# Substitutions in a minibinder against a metallo-beta-lactamase domain-containing protein

The target is a metallo-beta-lactamase domain-containing protein from Acidithiobacillus caldus.

Target sequence: MQILSWHDPASGTDVYRVLWDASRCEAAFVDIPESAVEEALERLLGAEPKLRLRYAITTHWRADTEAAAERLSVLCPALQIVAPHWGDWDASALAPLRLGGHSLQLTALGNGYFGVYGPTYCLCGEVWDGRGRWRGDALGQRFLRRLSPHTRLFALDSTSQGILWREWQSLHGQQVVNLAAIRSLRHTRKKRPA

Starting design, a 94-residue minibinder: MLKLKGKPVSYRAVFLALHYYAPKGLQEISLEELIEDYEDEVKKFSKEEIEQIKEIIDELNELLRKNPNINKKEFFEEAAKIFGINAKFLRRYR

Folding the sequences together gives this model.
């Protein structure tokens, strides 16, 4: 499965993700903004008309992704909107999503933030704010600390390749000793070299 | 396309404004309070979209003034009609 990082045409810096199983001709959006919907559909369905676009997943509430869900419900009625934060805002067991030959796992990160993950990746949206501060809860931090060092994190401001979890932990320096110090050591958003 | 009084209006401007009313207990709000509370989202908006948020707030505050006993379900149903939104996207606020 490929993880594509496409730019929001309304913002030169914001990205959304496209999960792509080329062998099964299936795709999903993660955190697609309304401004990108028409271009994204043209790129995917124009290039591959047999493509099954299965999901539009949102990791937390944003005005632009809520608007995208409305647009996609009209333009692609068969697409399933997957917005775990629409529930009671409480963490719950979340059923995996099938995308081609892959199983997409969902997890709560706290405070209405959710992650989409698999064996080698985690799409965590904006659970880290623009200054690197954690927006989730302690259970969400515990989940992330248990990720393999080789797992790639995909935040909305990360590079197209994401950032390795071991590199993220190294940048923070103090991984387990002091939760307040860990939060204060998180860096602001930066583009990482490819 | 969403409209307010026959003029096109940004989808995300409408959804941001509506989302802000839900936790306020159906109280009148100001644009300044919304911008302060949602600074990260608002930074992505154009100047035109910020002006649209103001117009949306003015309309929703007027709805509250004219209907002092309106409940959340009724408020979001009326808002859906004003903007032409599918009501299913607002059900979570009721």

All structures here are computer models of the binder and target together, and every binding outcome is a prediction drawn from them, not a measurement.

## Helices 1 and 5 over Trp61 and Trp86

L16M + R92K is predicted to weaken binding relative to the baseline, which here is the starting design. In that design, the binder's Leu16 on helix 1 lies against the target's Trp61, and its Arg92 on helix 5 lies against the target's Trp86. The variant's modelled placement is too uncertain to show new contacts. Both substitutions are mild, since methionine stays nonpolar and lysine stays positive, so the contacts explain neither the loss nor which change matters. The baseline is unchanged.

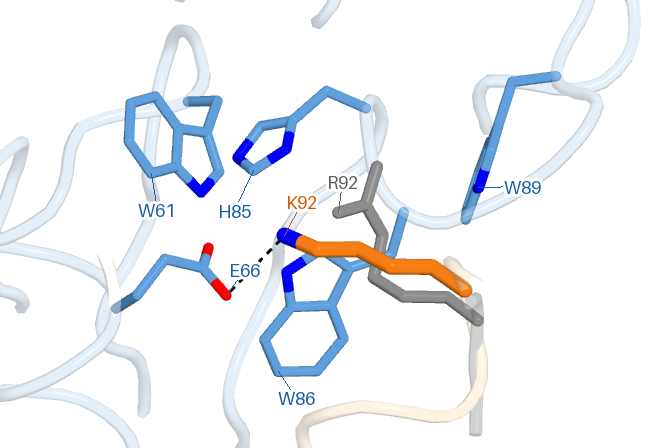
Close-up of R92K near the target's Trp61, Glu66 and Trp86, with the old side chain gray, the new one orange and the target's residues blue. Throughout, dashed lines are the polar contacts of just the one model drawn; the description keeps to bonds found in a majority of the models.

F15L, made alone, is predicted to be severely harmful. Phe15, on helix 1 of the binder, rests against Glu66, Ala67 and Glu70 of the target. Leucine is smaller and has no aromatic ring, but the model finds no dependable placement for the variant, so the contacts cannot say whether that is the cause. Phe15 stays in the baseline.

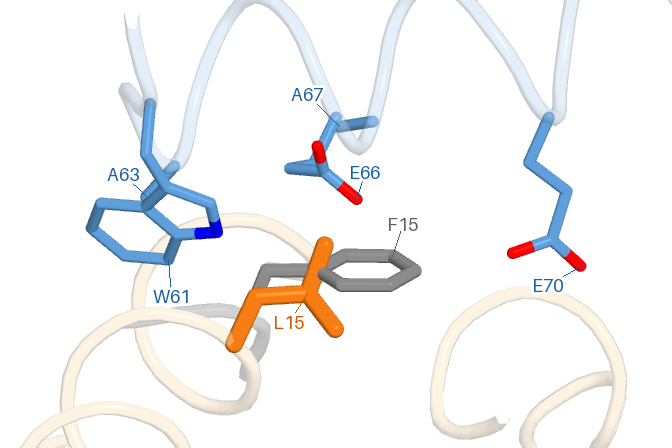
Close-up of F15L beside the target's Glu66, Ala67 and Glu70.

E51K + Y93N is expected to reduce affinity by a large margin. Glu51, on helix 3 of the binder, has no steady contact with the target, while Tyr93, on helix 5, only grazes the target's Trp61. The first substitution reverses a charge; the second replaces a large aromatic side chain with a small polar one. The variant has no reliable modelled position, and the two effects cannot be separated. Neither substitution is kept.

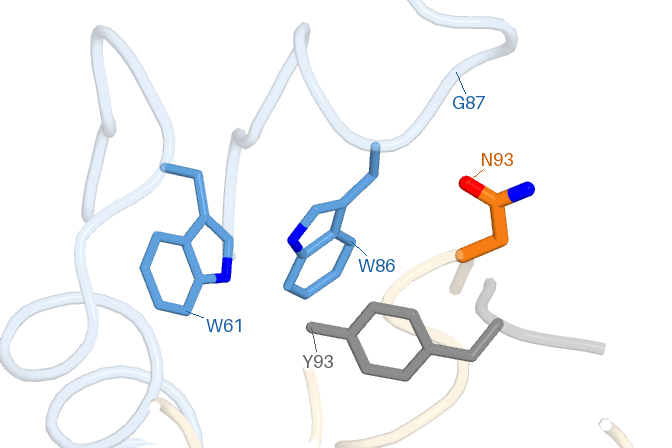
Close-up of Y93N near the target's Trp61 and Trp86, with the variant laid onto the earlier design's pose.

## Arg12 and His19 beside Ala63 and Trp61

R12F + H19W is predicted to destabilize the complex strongly. Both residues are on helix 1 of the binder: Arg12 lies along the target's Ala63 and Asp64, and His19 touches Trp61. Phenylalanine gives up a positive charge next to the acidic Asp64, which may be part of the loss. The variant's placement is unresolved, though, and the pair alone does not divide the blame. The starting design remains the baseline.

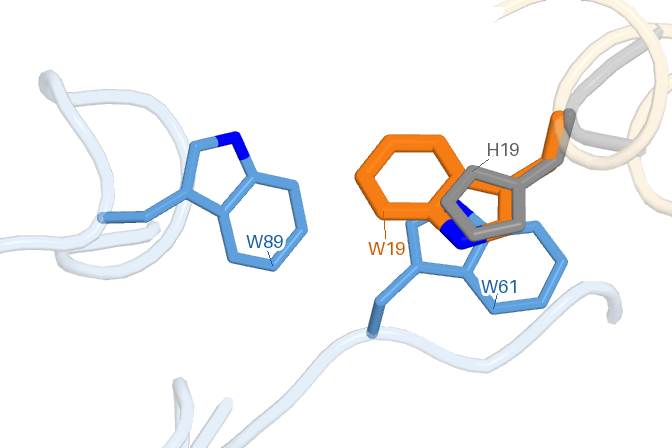
Close-up of H19W near the target's Trp61 and Trp89, with the variant laid onto the earlier design's pose.

H19W on its own also lowers predicted affinity, though less severely than the pair does. The comparison suggests that R12F adds harm of its own. His19 already meets the target's Trp61, and a larger aromatic ring does not appear to improve on it. Again the model gives no trustworthy placement from which to read the new contacts. His19 is retained.

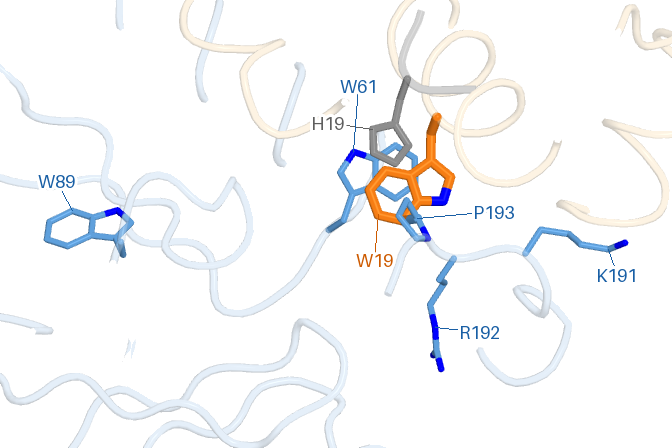
Close-up of H19W near the target's Trp61, Trp89 and Arg192.

R12H + F15N is predicted to be very harmful. In the baseline, Arg12 sits against the target's Ala63 and Asp64, and Phe15 against Glu66, Ala67 and Glu70. Histidine carries a weaker positive charge than arginine, and asparagine is small and polar where phenylalanine is large and nonpolar. Either change could plausibly cost contact, but the variant's position is not settled and the two are not tested apart. Both original residues stay.

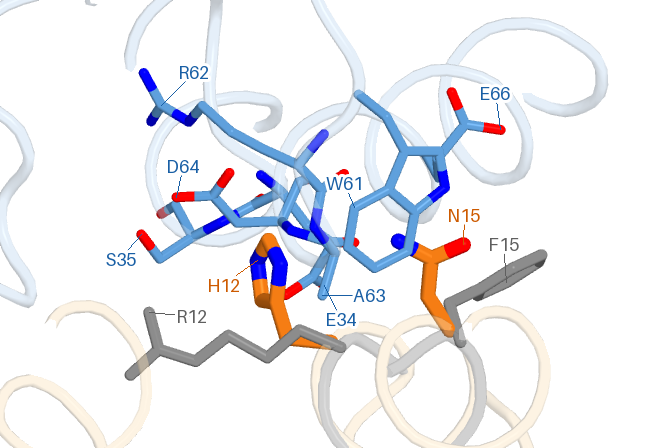
Close-up of F15N and R12H near the target's Ala63, Asp64 and Glu66, with the variant laid onto the earlier design's pose.

## Helix 1 at Glu34, Glu70 and Arg71

Y11R + E78A is predicted to strengthen binding. Tyr11, on helix 1 of the binder, rests against the target's Glu34, Ala67, Glu70 and Arg71. Arg11 still touches Glu34, Ala67 and Arg71 and adds salt bridges to Glu34 and Glu70, although it also sits near the like-charged Arg71. The binder's Leu16 gains contact with the target's Ala63. Position 78, on helix 4, has no steady target contact before or after. A positive charge between two acidic residues probably helps, but the pair does not isolate it. Both substitutions enter the baseline.

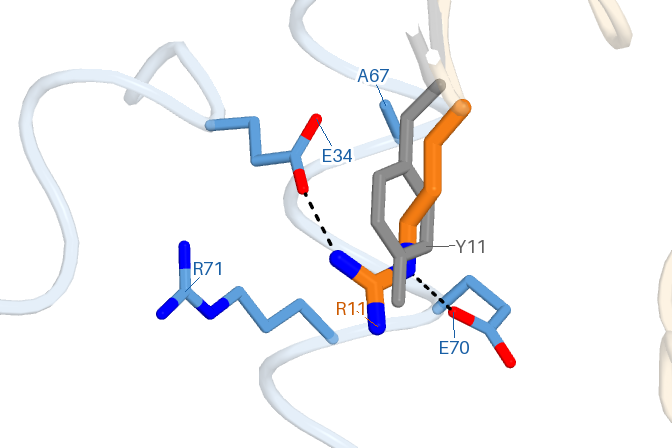
Close-up of Y11R beside the target's Glu34, Ala67, Glu70 and Arg71.

P23K + I85L brings a further increase in predicted affinity. Position 23, near the end of helix 1, has no steady contact with the target as proline or as lysine. Position 85, in the loop before helix 5, has none as isoleucine, but Leu85 reaches the target's Glu70. That new contact may contribute, yet the gain belongs to the pair. Both substitutions are carried forward.

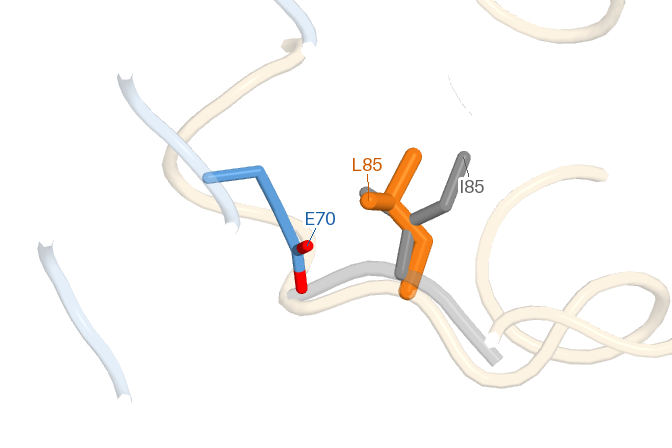
Close-up of I85L beside the target's Glu70.

R11K is predicted to weaken binding. Lys11 keeps the salt bridges to the target's Glu34 and Glu70 and still rests against Glu34 and Ala67, but it loses Arg11's contact with Arg71. Elsewhere, the binder's Lys44 gains a salt bridge to the target's Glu126, which does not make up the difference. Since the charge is unchanged, arginine's larger end group may be what suits this spot. Arg11 stays.

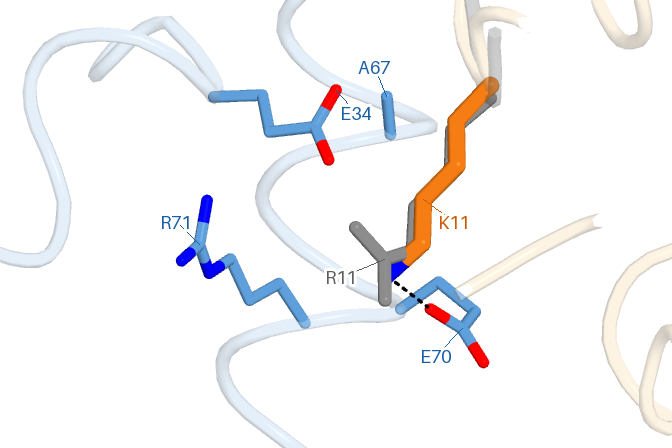
Close-up of R11K beside the target's Glu34, Ala67, Glu70 and Arg71.

R12F + H19L is expected to reduce affinity greatly. Arg12 still borders the target's Ala63 and Asp64, and His19 still meets Trp61. The variant trades a positive side chain and a polar aromatic one for two nonpolar ones, and its modelled position is unclear. Losing the positive charge near Asp64 is again a plausible cost, but the share due to H19L is unknown. The baseline does not change.

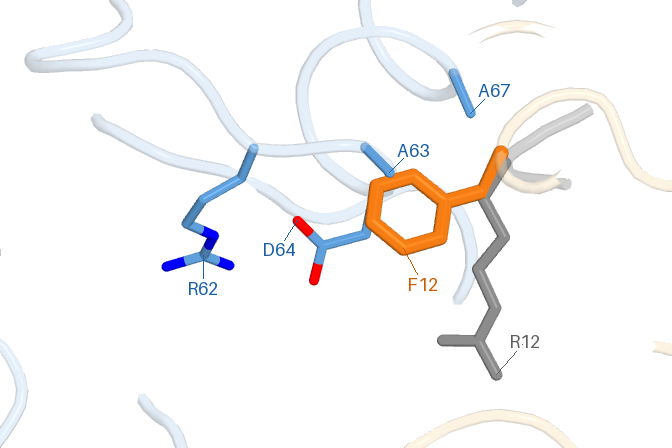
Close-up of R12F near the target's Arg62, Ala63, Asp64 and Ala67, with the variant laid onto the earlier design's pose.

R11W, a single substitution, is predicted to destabilize the complex by a wide margin. Arg11 holds salt bridges to the target's Glu34 and Glu70. Tryptophan is large and uncharged, so it cannot form them, and this is the likeliest reason for the drop. No dependable placement emerges to show what the new side chain touches instead. Arg11 remains in the baseline.

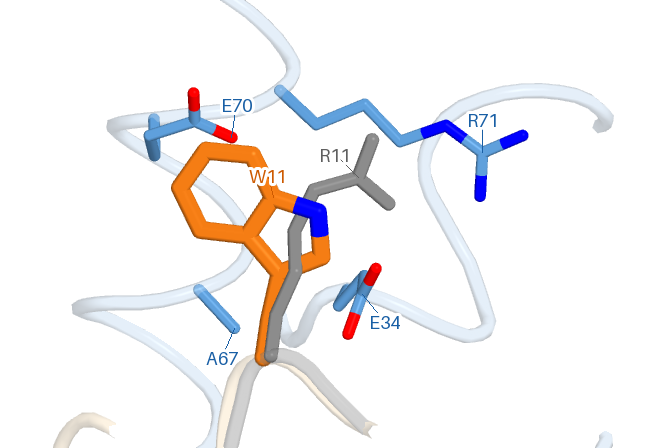
Close-up of R11W near the target's Glu34, Ala67, Glu70 and Arg71, with the variant laid onto the earlier design's pose.

## Helix 2 and the loop before helix 5

Y38M is predicted to be helpful. Tyr38, on helix 2 of the binder, has no steady target contact, whereas Met38 lies against the target's Trp61. In exchange, the binder's Leu16 loses its contact with Ala63. A flexible, nonpolar side chain beside a large aromatic one is a reasonable explanation for the gain. As the only change, Y38M can be credited with it, and Met38 joins the baseline.

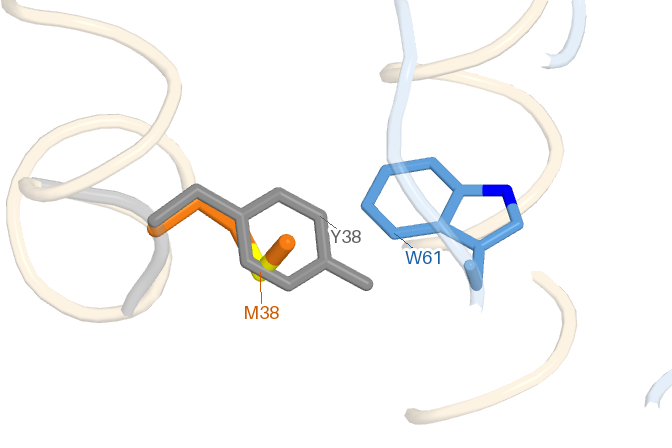
Close-up of Y38M beside the target's Trp61.

K44Q + L85M is predicted to be strongly harmful. Lys44, on helix 2 of the binder, sits near the like-charged Arg62 of the target, and Leu85 touches Glu70. Removing a positive charge near Arg62 might be expected to ease repulsion, and methionine is nonpolar like leucine, so the contacts do not account for the size of the loss. The variant's placement is also uncertain. Lys44 and Leu85 both stay.

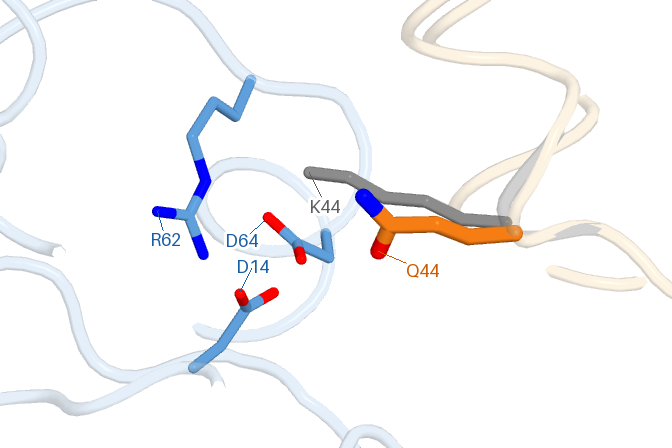
Close-up of K44Q near the target's Asp14, Arg62 and Asp64, with the variant laid onto the earlier design's pose.

L85F + Y93N sharply lowers predicted affinity. Phe85 still touches the target's Glu70, but Asn93 has no steady contact where Tyr93 had a marginal one with Trp61. The whole binder also shifts. Its Phe76 and Leu90 gain contact with Trp86, while Arg12 leaves Asp64, Phe89 leaves Ser73 and Arg92 leaves Trp86. The loss may reflect this rearrangement, and neither substitution can be singled out. The baseline holds.

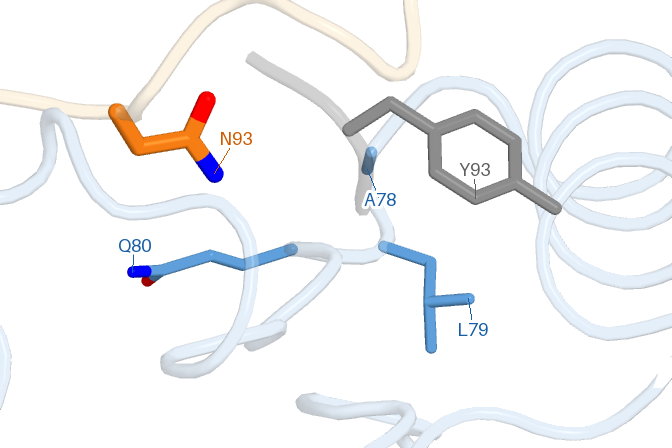
Close-up of Y93N near the target's Ala78, Leu79 and Gln80, with the old binder laid onto the new pose.

## Helix 1 along Trp61, Ala67 and Trp86

L16Y + R91K is predicted to weaken binding severely. Tyr16 keeps Leu16's contact with the target's Trp61 and adds Ala63, and Lys91, on helix 5, preserves Arg91's salt bridge to Asp88. The losses are on helix 2: Met38 and Glu41 leave Trp61, and Glu41's side chain gives up a hydrogen bond to the backbone of Ala63. Arg92 gains Trp61. Tyrosine's greater bulk may disturb its neighbors, though the pair leaves this unproven. Leu16 and Arg91 are retained.

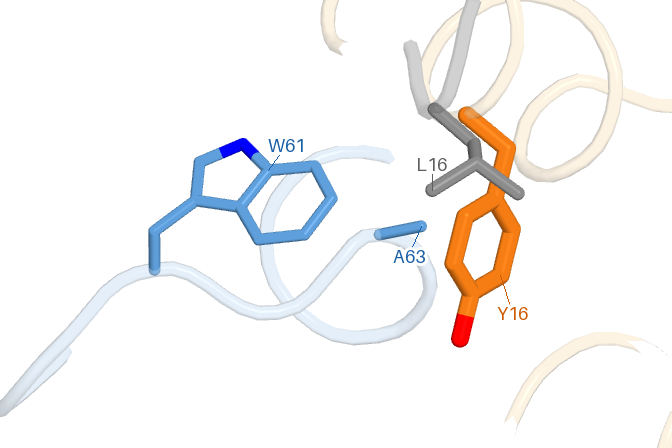
Close-up of L16Y beside the target's Trp61 and Ala63.

F15L, tried again on the current baseline, is now predicted to enhance affinity. Leu15 keeps Phe15's contacts with the target's Glu66 and Ala67 but not with Glu70, which Arg11 now rests against. His19 gains Trp86 and Phe45 gains Ala63, while Met38 and Glu41 leave Trp61 and Phe89 leaves Trp86. The smaller leucine may leave Arg11 more room at Glu70. The same substitution fails in the starting design, so its value depends on the surrounding sequence. Leu15 enters the baseline.

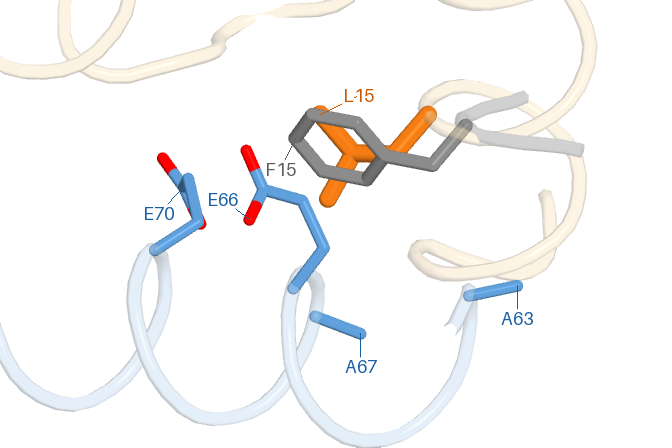
Close-up of F15L beside the target's Ala63, Glu66, Ala67 and Glu70.

K23P, which reverses an earlier substitution, is predicted to be very harmful. Lys23 has no steady target contact, and the variant has no dependable placement, so the contacts offer no explanation. Proline occupies this position in the starting design, so the penalty applies to the present sequence and not necessarily to every version. Lys23 stays.

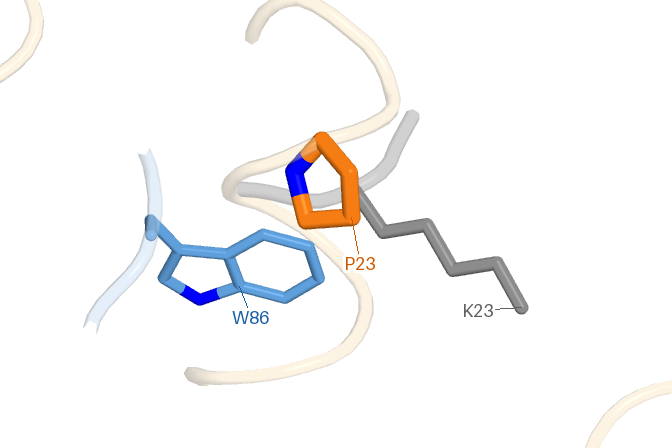
Close-up of K23P near the target's Trp86, with the variant laid onto the earlier design's pose.

A22L is expected to cut affinity heavily. Ala22 and Leu22 both touch the target's Trp86, but with leucine the binder shifts. Arg11 loses its salt bridge to Glu34 and its contacts with Glu34 and Ala67. The binder's Leu18 gains Trp86, Glu41 gains Trp61 and Asp40 gains a salt bridge to Arg135, without offsetting the loss. The extra bulk probably forces the shift. Ala22 is kept.

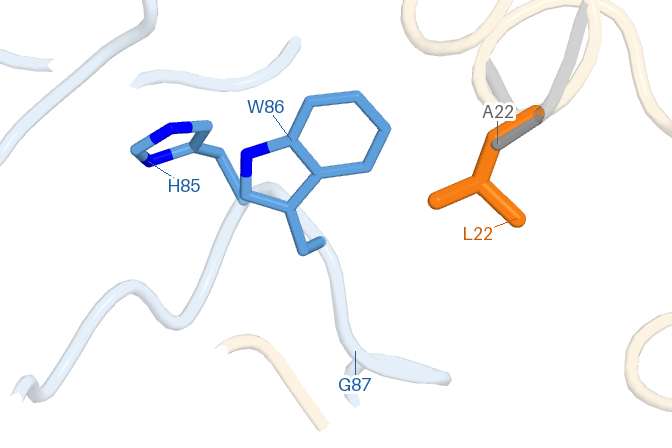
Close-up of A22L near the target's His85, Trp86 and Gly87, with the old binder laid onto the new pose.

## The resulting design

The best design carries Y11R, F15L, P23K, Y38M, E78A and I85L, and is predicted to bind far more strongly than the starting design.

Final design: MLKLKGKPVSRRAVLLALHYYAKKGLQEISLEELIEDMEDEVKKFSKEEIEQIKEIIDELNELLRKNPNINKKEFFEAAAKIFGLNAKFLRRYR

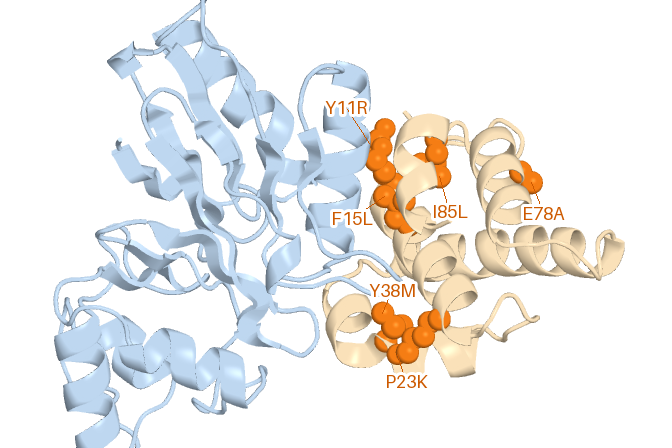
The whole final complex, with the target pale blue, the binder pale orange and the side chains that differ from the starting design shown as orange spheres.

## What this target asks of a binder

The predictions favor a helix 1 that matches the target's alternating acidic and aromatic surface. Position 11 is the clearest case: arginine, bridging Glu34 and Glu70, is preferred to lysine and far preferred to tryptophan. Arginine at 12, beside Ala63 and Asp64, also looks valuable, because every variant lacking it fares far worse, though always with a second substitution.

Against Trp61 and Trp86, the predictions favor leucine at 16, histidine at 19 and a small alanine at 22. H19W and A22L are each harmful alone, while the evidence at 16 comes only from pairs. Leucine at 15 suits the final sequence but not the starting one.

Some useful positions lie outside the lasting contacts. Methionine at 38 helps when introduced, although its contact with Trp61 is later lost, and lysine at 23 matters without touching the target. On the binder's far side, Leu85 meets Glu70, and Tyr93 bonds with Glu66 and rests against Trp86; replacing either coincides with large predicted losses, but only in pairs.

The predictions therefore advise against giving up positive charge near Glu34, Asp64 and Glu70, adding bulk beside Trp86, or assuming that a substitution keeps its effect when the surrounding sequence changes.